# A nanobody against a nuclear transport factor 2 family protein

The starting design is a nanobody that sits against a helix of its target, a nuclear transport factor 2 family protein from Novosphingobium, and reaches neighbouring strands and loops with CDR3.

Target: MRLTWQTLRDRAELLDCLTRYAQGVDQRSWPLYDSAFHESAQVEVPGYMDAALSFVAFREMLASTFDALRLSGQHLLGNMRAEIDGDSARTVTEFLATTLEQAEGGSLREVTPGLYIDDFRRIDGEWRIVRHAIVRKAADGAVIPFASPIADAVRATLATDWLAVAASH

Starting nanobody: QVQLVESGGGLVQAGGSLRLSCTASGRTIDSFDLAWFRQAPGKEREFLATVNAVGDRTYYMDSVKGRFTISRDKGKNTVYLQMDSLKPEDTAVYYCTAYTFRNPIRIYWGQGTQVTVSS

Predicted starting complex, target first:
Amino acid sequence: MRLTWQTLRDRAELLDCLTRYAQGVDQRSWPLYDSAFHESAQVEVPGYMDAALSFVAFREMLASTFDALRLSGQHLLGNMRAEIDGDSARTVTEFLATTLEQAEGGSLREVTPGLYIDDFRRIDGEWRIVRHAIVRKAADGAVIPFASPIADAVRATLATDWLAVAASH
Amino acid sequence: QVQLVESGGGLVQAGGSLRLSCTASGRTIDSFDLAWFRQAPGKEREFLATVNAVGDRTYYMDSVKGRFTISRDKGKNTVYLQMDSLKPEDTAVYYCTAYTFRNPIRIYWGQGTQVTVSS
Repeated sequence: MRLTWQTLRDRAELLDCLTRYAQGVDQRSWPLYDSAFHESAQVEVPGYMDAALSFVAFREMLASTFDALRLSGQHLLGNMRAEIDGDSARTVTEFLATTLEQAEGGSLREVTPGLYIDDFRRIDGEWRIVRHAIVRKAADGAVIPFASPIADAVRATLATDWLAVAASH
Repeated sequence: QVQLVESGGGLVQAGGSLRLSCTASGRTIDSFDLAWFRQAPGKEREFLATVNAVGDRTYYMDSVKGRFTISRDKGKNTVYLQMDSLKPEDTAVYYCTAYTFRNPIRIYWGQGTQVTVSS
């Protein structure tokens, strides 16, 4: 990728968009969460769901799971690799989530590593997520092996034609 | 493994009511959040409503708010969707979902029940 003033700004804006998502979830700020998404955006959880969800459905399903049980949460984002072509972009971003959940017999702290694979469209000067794929590197308390159905789903997600996905929004 | 089976669908005239039920087998769904979706012909699957595991939080999409009521029967492994003031636009296959985004992530879908609302 060629570094220009525009691509430097674009990379900063893409990371800011992902940051609004992460902090929106962590702080239960659903307006901040919403601000990261295009109105037609879809969320995928490869290896766990066979259908995409609208970002609104995903928001409400997350809230139903976590509003009663999550005591704290923090998603740190890093190692964002971006491919930018005009008003279309794809990022692959590592996340490390530390959460504290209410559980039977006390509380449970969990550390969840993973990847966000995101497709973006810039519309009216703003980058917004059009496809958000959440890939967990650990599931059920265990490390996901490189040769597993989850790893296959990750490779399939990375192989999608992200320019076509972005253009259809 | 959880199997979800919806029932209570059918043909109803506009303005009428139906109550959908979704019963789980294989294991209890008491610790899961529950949701209803629908899919009309040629359209994408649409989220309608959710109720959390505790039962103290519900949410409804605007298209059904005030007309539809989601509820769960703690200990009966069942979720309901009461549908009132039905419109022809509500014609769809209706699906229930039992899910958690806590580790381990689990998401189960029913096979669906047809609801047809005639003019």

The structures and binding outcomes described here all come from computation, not measurement. Numbering is sequential along each chain and follows no antibody scheme.

Nanobody Phe37, Phe47, Tyr99 and Phe101 surround target Met61 on the helix. Nearby, nanobody Asp33 hydrogen-bonds to target Ser64 and Thr65, and nanobody Arg57 forms salt bridges with target Glu60 and Asp67. Each variant is made from, and compared with, the incumbent, the best design so far.

## R57L, T100H and P104K

The R57L/T100H/P104K variant is one to drop: it is predicted to bind far worse. No reliable pose emerges, so only the old contacts can guide us. Leucine in CDR2 cannot replace the salt bridges from Arg57 to target Glu60 and Asp67. In CDR3, Thr100 only grazes target Thr65, and Pro104 rests on target Asp140. Lost charge pairing is one possible cause.

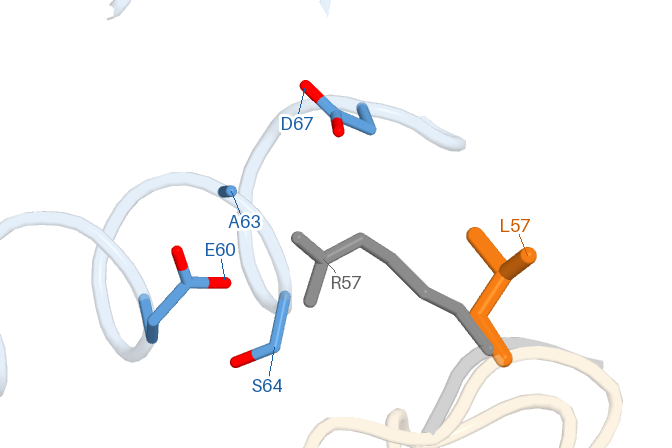
R57L near target Glu60 and Asp67, overlaid on the earlier pose, with the old side chain gray, the new one orange and target residues blue. In every panel, a dashed line is a polar contact in that particular model; the discussion ignores those that don't recur across predictions.

## Y59D, T100Y and R102Y

For Y59D, T100Y and R102Y, predicted binding is sharply down. Again the placement is uncertain. CDR2 Tyr59 lies against target Glu60, which could repel an aspartate. The two new tyrosines put rings into CDR3, one displacing Arg102 from target Thr65, Phe66 and Leu69. Repulsion and crowding are both plausible.

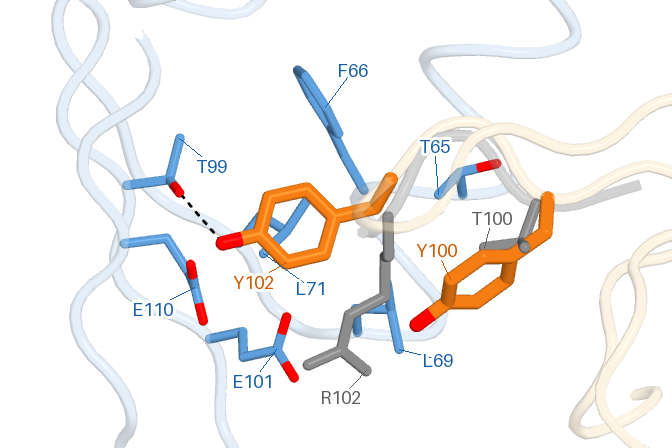
R102Y and T100Y with target Thr65, Phe66, Leu69 and Glu101.

## N103G, P104G and I105F

Variant N103G/P104G/I105F behaves as an improved binder in the model. The glycines give up the hydrogen bonds from Asn103 to target Glu110 and Arg136, and the contact of Pro104 with target Asp140. Where Ile105 met target Tyr48 and Arg136, Phe105 lies against target Val45 and Met49 and bonds to Arg136 through its backbone.

A more flexible CDR3 may let the ring settle on these hydrophobic residues, although no mutation can be credited alone. All three carry forward.

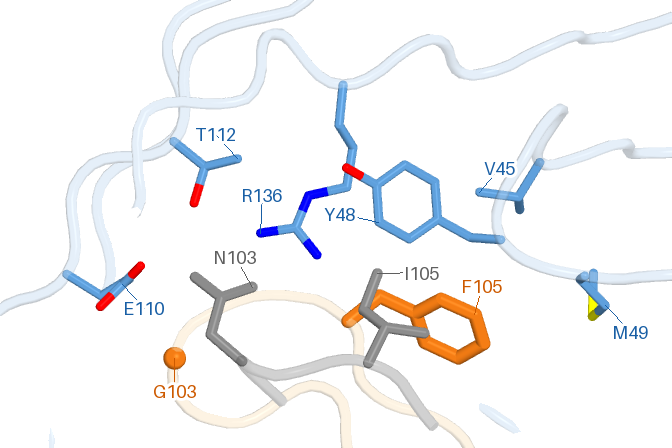
I105F and N103G with target Val45, Met49, Glu110 and Arg136.

## Y99I and R102H

The Y99I/R102H variant is discarded, with much weaker predicted binding. It has no dependable pose. In the incumbent, Tyr99 leans on target Met61 and hydrogen-bonds to its backbone, while Arg102 forms a salt bridge with target Glu101. Isoleucine lacks the hydroxyl, and histidine is shorter and mostly neutral, so both polar links are probably lost.

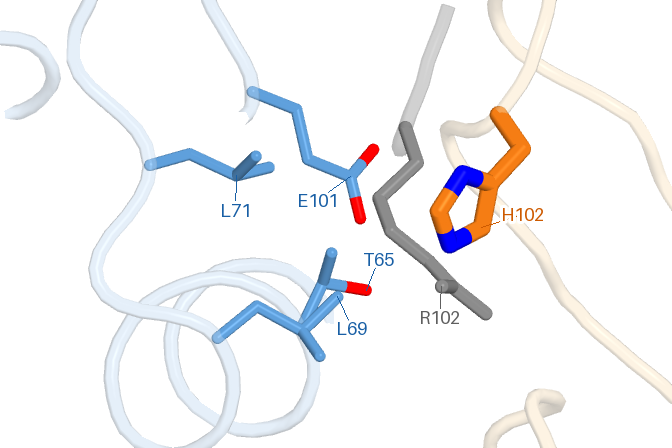
R102H overlaid on the earlier pose, near target Leu69 and Glu101.

## R57T, Y99P and F101N

The call for R57T, Y99P and F101N is a steep fall in predicted binding. The model cannot place this variant with confidence. Nanobody Phe101 normally covers target Phe58, Met61, Leu62, Thr65 and Phe66, a largely hydrophobic patch that asparagine should suit poorly. Proline also removes the Tyr99 ring and constrains the backbone, while threonine cannot keep the salt bridges of Arg57.

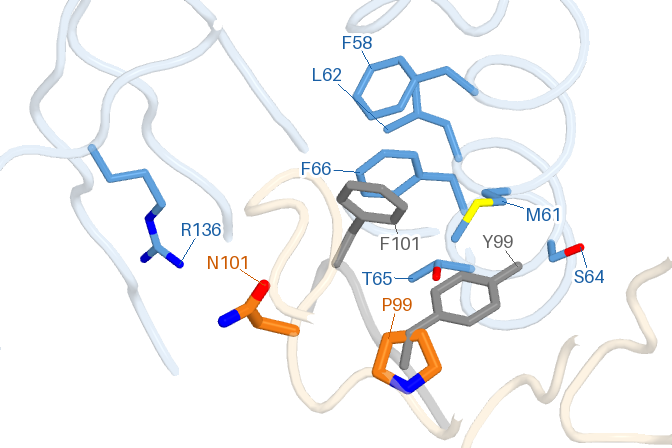
F101N and Y99P overlaid on the earlier pose, near target Phe58, Met61 and Leu62.

## Y99K, T100Q and G104L

Variant Y99K/T100Q/G104L is modelled as a severely compromised binder. Its pose is unresolved. Thr100 and Gly104 hardly touch the target, so the clearest loss is Tyr99, whose replacement could bring a charge against hydrophobic target Met61. Leucine at 104 may also restrict the loop.

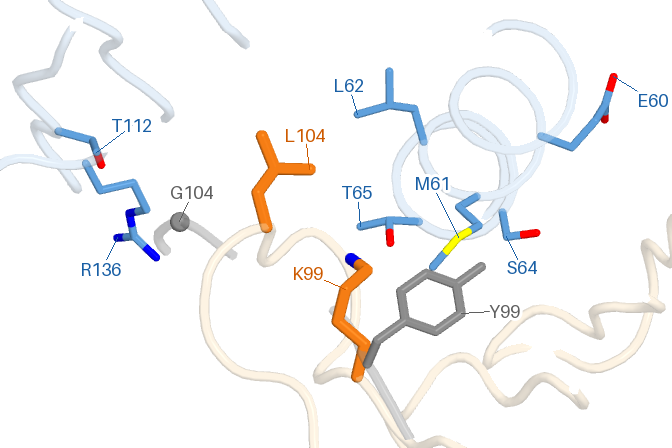
Y99K and G104L overlaid on the earlier pose, near target Met61, Thr112 and Arg136.

## R57K and Y99K

The R57K/Y99K variant is another to drop, predicted to bind far worse. No trustworthy pose is found. Lysine at 57 preserves the positive charge facing target Glu60 and Asp67, whereas lysine at 99 removes an aromatic ring from target Met61. Suspicion therefore falls on Y99K, though it is not isolated.

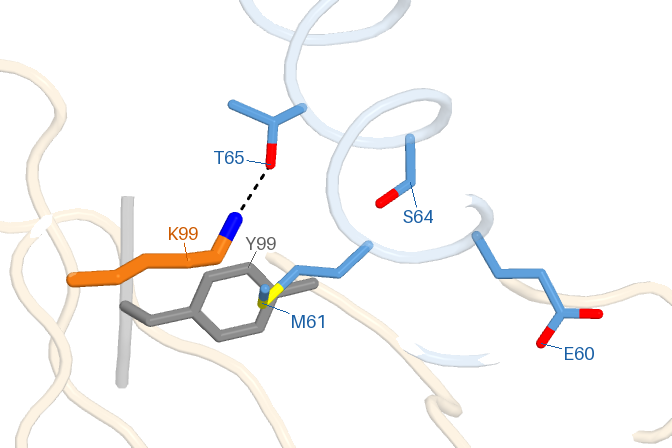
Y99K with target Glu60, Met61, Ser64 and Thr65.

## Y59S and R102E

With Y59S and R102E, predicted binding is down. Ser59 touches target Ser64 instead of Glu60. Reversing the charge at nanobody position 102 removes the salt bridge to target Glu101 and the contact with target Leu69, leaving only a glancing approach to target Glu110. An acid probably fits poorly near these two glutamates. Nanobody Arg57 also loses its bridge to target Glu60.

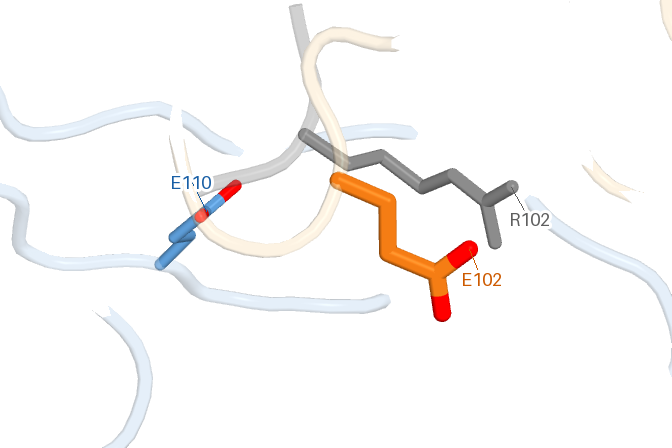
R102E near target Glu110, with the old binder overlaid on the new pose.

## D33S and N52R

Variant D33S/N52R comes out as a badly weakened binder in the prediction. CDR1 Asp33 hydrogen-bonds to target Thr65, but Ser33 makes no lasting contact. In CDR2, Arg52 reaches target Ala68 where Asn52 met Ser64. The pose shifts, nanobody Tyr99 loses its hydrogen bond to target Met61, and nanobody Arg106 approaches the like-charged target Arg136. Lost anchoring and repulsion may both contribute.

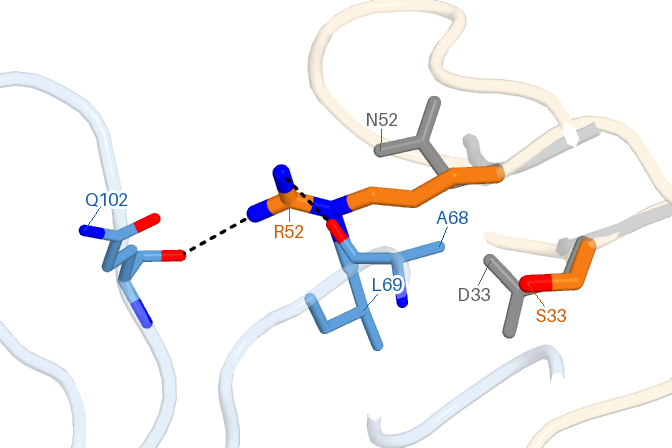
N52R and D33S near target Ala68 and Leu69, with the old binder overlaid on the new pose.

## D33L and Y59A

The D33L/Y59A variant is a keeper, predicted to bind the target better. Leu33 trades the aspartate's hydrogen bonds for nonpolar contact with target Thr65 and Leu69, and the small Ala59 meets target Ser64 instead of Glu60. The nanobody shifts, bringing its Phe47 and Thr50 onto target Ser64.

Nanobody Arg57 loses its salt bridge to target Glu60, so that bridge appears dispensable. Closer hydrophobic packing on the helix may explain the gain. Both mutations join the incumbent.

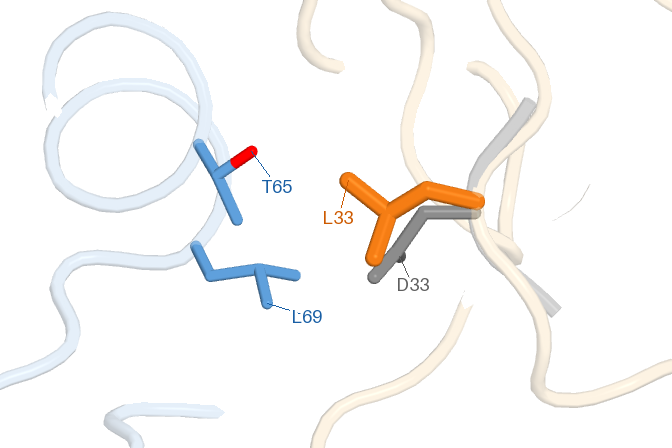
D33L with target Thr65 and Leu69, the old binder overlaid on the new pose.

## F101V and Y108I

For F101V and Y108I, the computed verdict is weaker binding. In the new pose, Phe101 spans target Leu62, Thr65 and Leu71, but valine reaches only Leu71. Ile108, also in CDR3, all but loses the tyrosine's contact with target Tyr48. Both replacements are hydrophobic, which suggests that size and shape matter too.

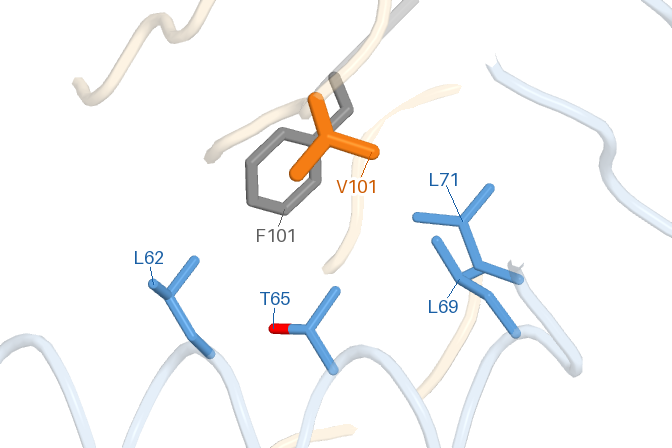
F101V with target Leu62, Thr65 and Leu71.

## R27H, F101H and I107Y

Variant R27H/F101H/I107Y is predicted to be a greatly impaired binder. CDR1 position 27 has no persistent contact before or after. His101 keeps target Leu71 and hydrogen-bonds to target Glu101, but leaves Leu62 and Thr65.

Tyr107 retains the isoleucine's contacts with target Val45 and Met49 and adds target Met61, while nanobody Phe105 loses target Val45, Phe58 and Met61. The larger residue at 107 may crowd out its neighbour, and the new hydrogen bonds apparently do not compensate.

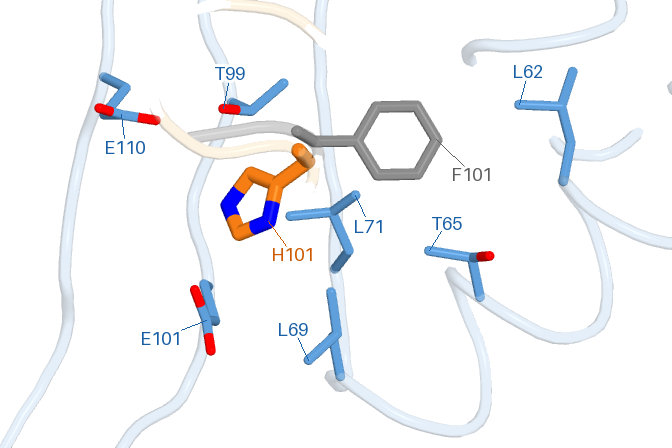
F101H with target Leu62, Thr65, Leu71 and Glu101.

## Y99L and F101L

The Y99L/F101L variant is set aside, as its predicted binding is far poorer. In the incumbent, Tyr99 rests on target Met61 and Thr65 and hydrogen-bonds to the latter. Leu99 scarcely reaches either, and Leu101 keeps only target Leu71. Nanobody Leu33 also loses target Leu69. Aliphatic side chains seem unable to fill the space these rings occupy along the helix.

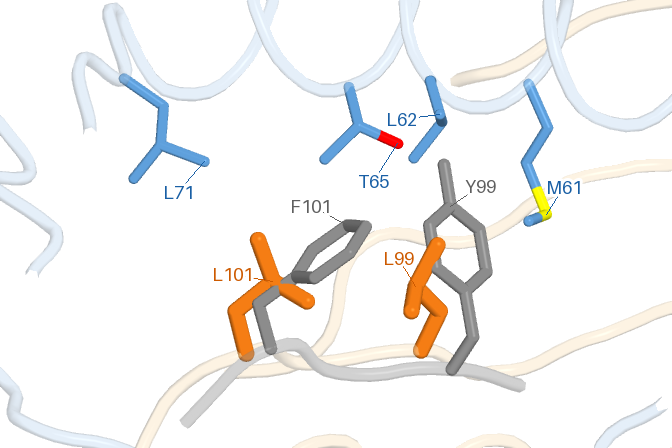
F101L and Y99L with target Met61, Leu62, Thr65 and Leu71.

## N52A and F101Y

The call for N52A and F101Y is that predicted binding falls. Ala52 sits against target Ala68, which the asparagine only brushes. Tyr101 keeps target Leu71 but exchanges Leu62 and Thr65 for target Phe66 and Thr99, and nanobody Phe105 moves off target Val45. The hydroxyl may reposition the ring, but the contacts do not clearly explain the decline.

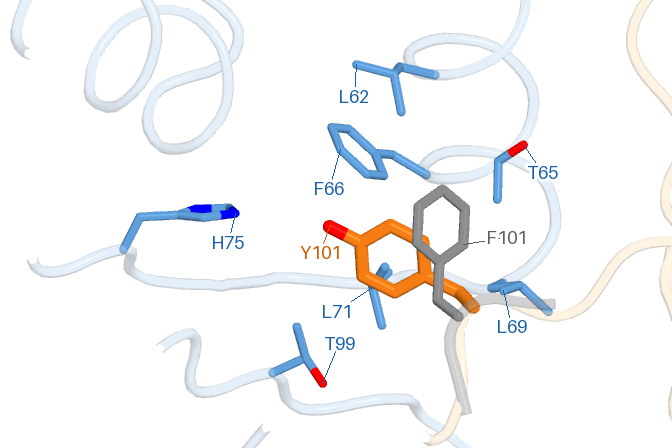
F101Y with target Leu62, Phe66, Leu71 and Thr99.

## L33D, G104P and F105I

Variant L33D/G104P/F105I behaves as a compromised binder in the model. All three mutations restore starting residues, and the pose shifts back toward the original. Asp33 regains hydrogen bonds to target Ser64 and Thr65 but gives up Leu69, and Pro104 returns to target Asp140. Ile105 keeps target Val45 but swaps Phe58 and Met61 for Tyr48 and Arg136. The restored polar contacts seem worth less than the lost hydrophobic ones.

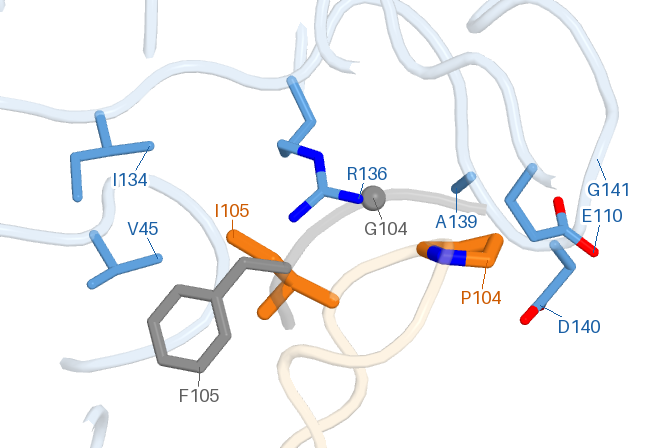
F105I and G104P with target Val45, Arg136 and Asp140.

## L33N and I107Q

The L33N/I107Q variant is a clear drop, with far weaker binding expected. Asn33 hydrogen-bonds to target Thr65 but loses Leu69, and Gln107 keeps target Met49 but loses Val45. The pose shifts, taking nanobody Phe47 and Thr50 off target Ser64. Polar amides appear to be poor substitutes at these nonpolar contacts.

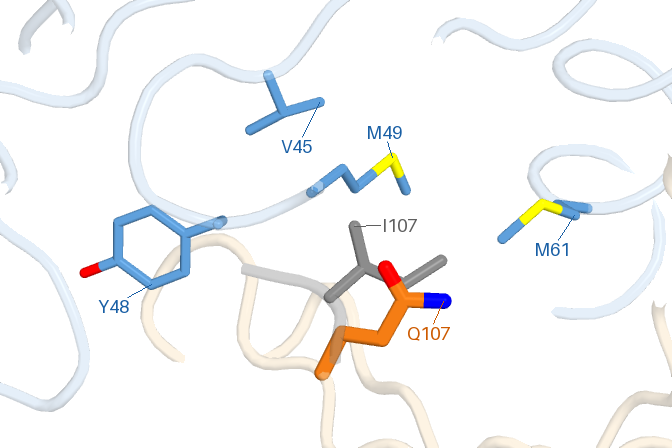
I107Q with target Val45, Tyr48, Met49 and Met61.

## The final design

The best design carries D33L, Y59A, N103G, P104G and I105F. It is predicted to bind better than the start, and its interface is modelled with confidence.

Final nanobody: QVQLVESGGGLVQAGGSLRLSCTASGRTIDSFLLAWFRQAPGKEREFLATVNAVGDRTAYMDSVKGRFTISRDKGKNTVYLQMDSLKPEDTAVYYCTAYTFRGGFRIYWGQGTQVTVSS

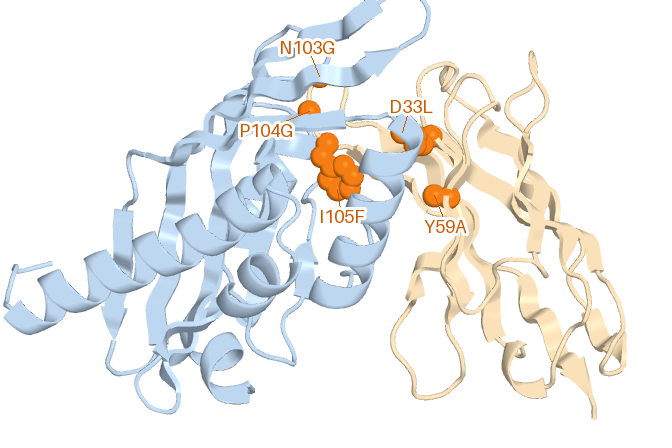
The whole final complex, with the target pale blue, the binder pale orange and side chains that differ from the start as orange spheres.

## What this target wants from a binder

The predictions favor hydrophobic coverage of the target helix from Phe58 to Leu69. Nanobody Tyr99 supplies a ring against target Met61 and a hydrogen bond to Thr65, Phe101 spans target Leu62, Thr65 and Leu71, and Leu33 covers target Thr65 and Leu69. Framework Phe37 and Phe47 complete the packing around target Met61.

Further along CDR3, the favored pattern is glycines at 103 and 104, Phe105 against target Val45, Phe58 and Met61, Ile107 against target Val45 and Met49, and Tyr108 against target Tyr48. Arg102 provides a positive partner for target Glu101, and a small residue at nanobody position 59 fits beside target Ser64.

The predictions argue against replacing nanobody Tyr99 or Phe101, placing an acid at 102, or trading the nonpolar contacts at 33 and 107 for polar ones. Because every variant combines mutations, these preferences are inferences from groups of changes.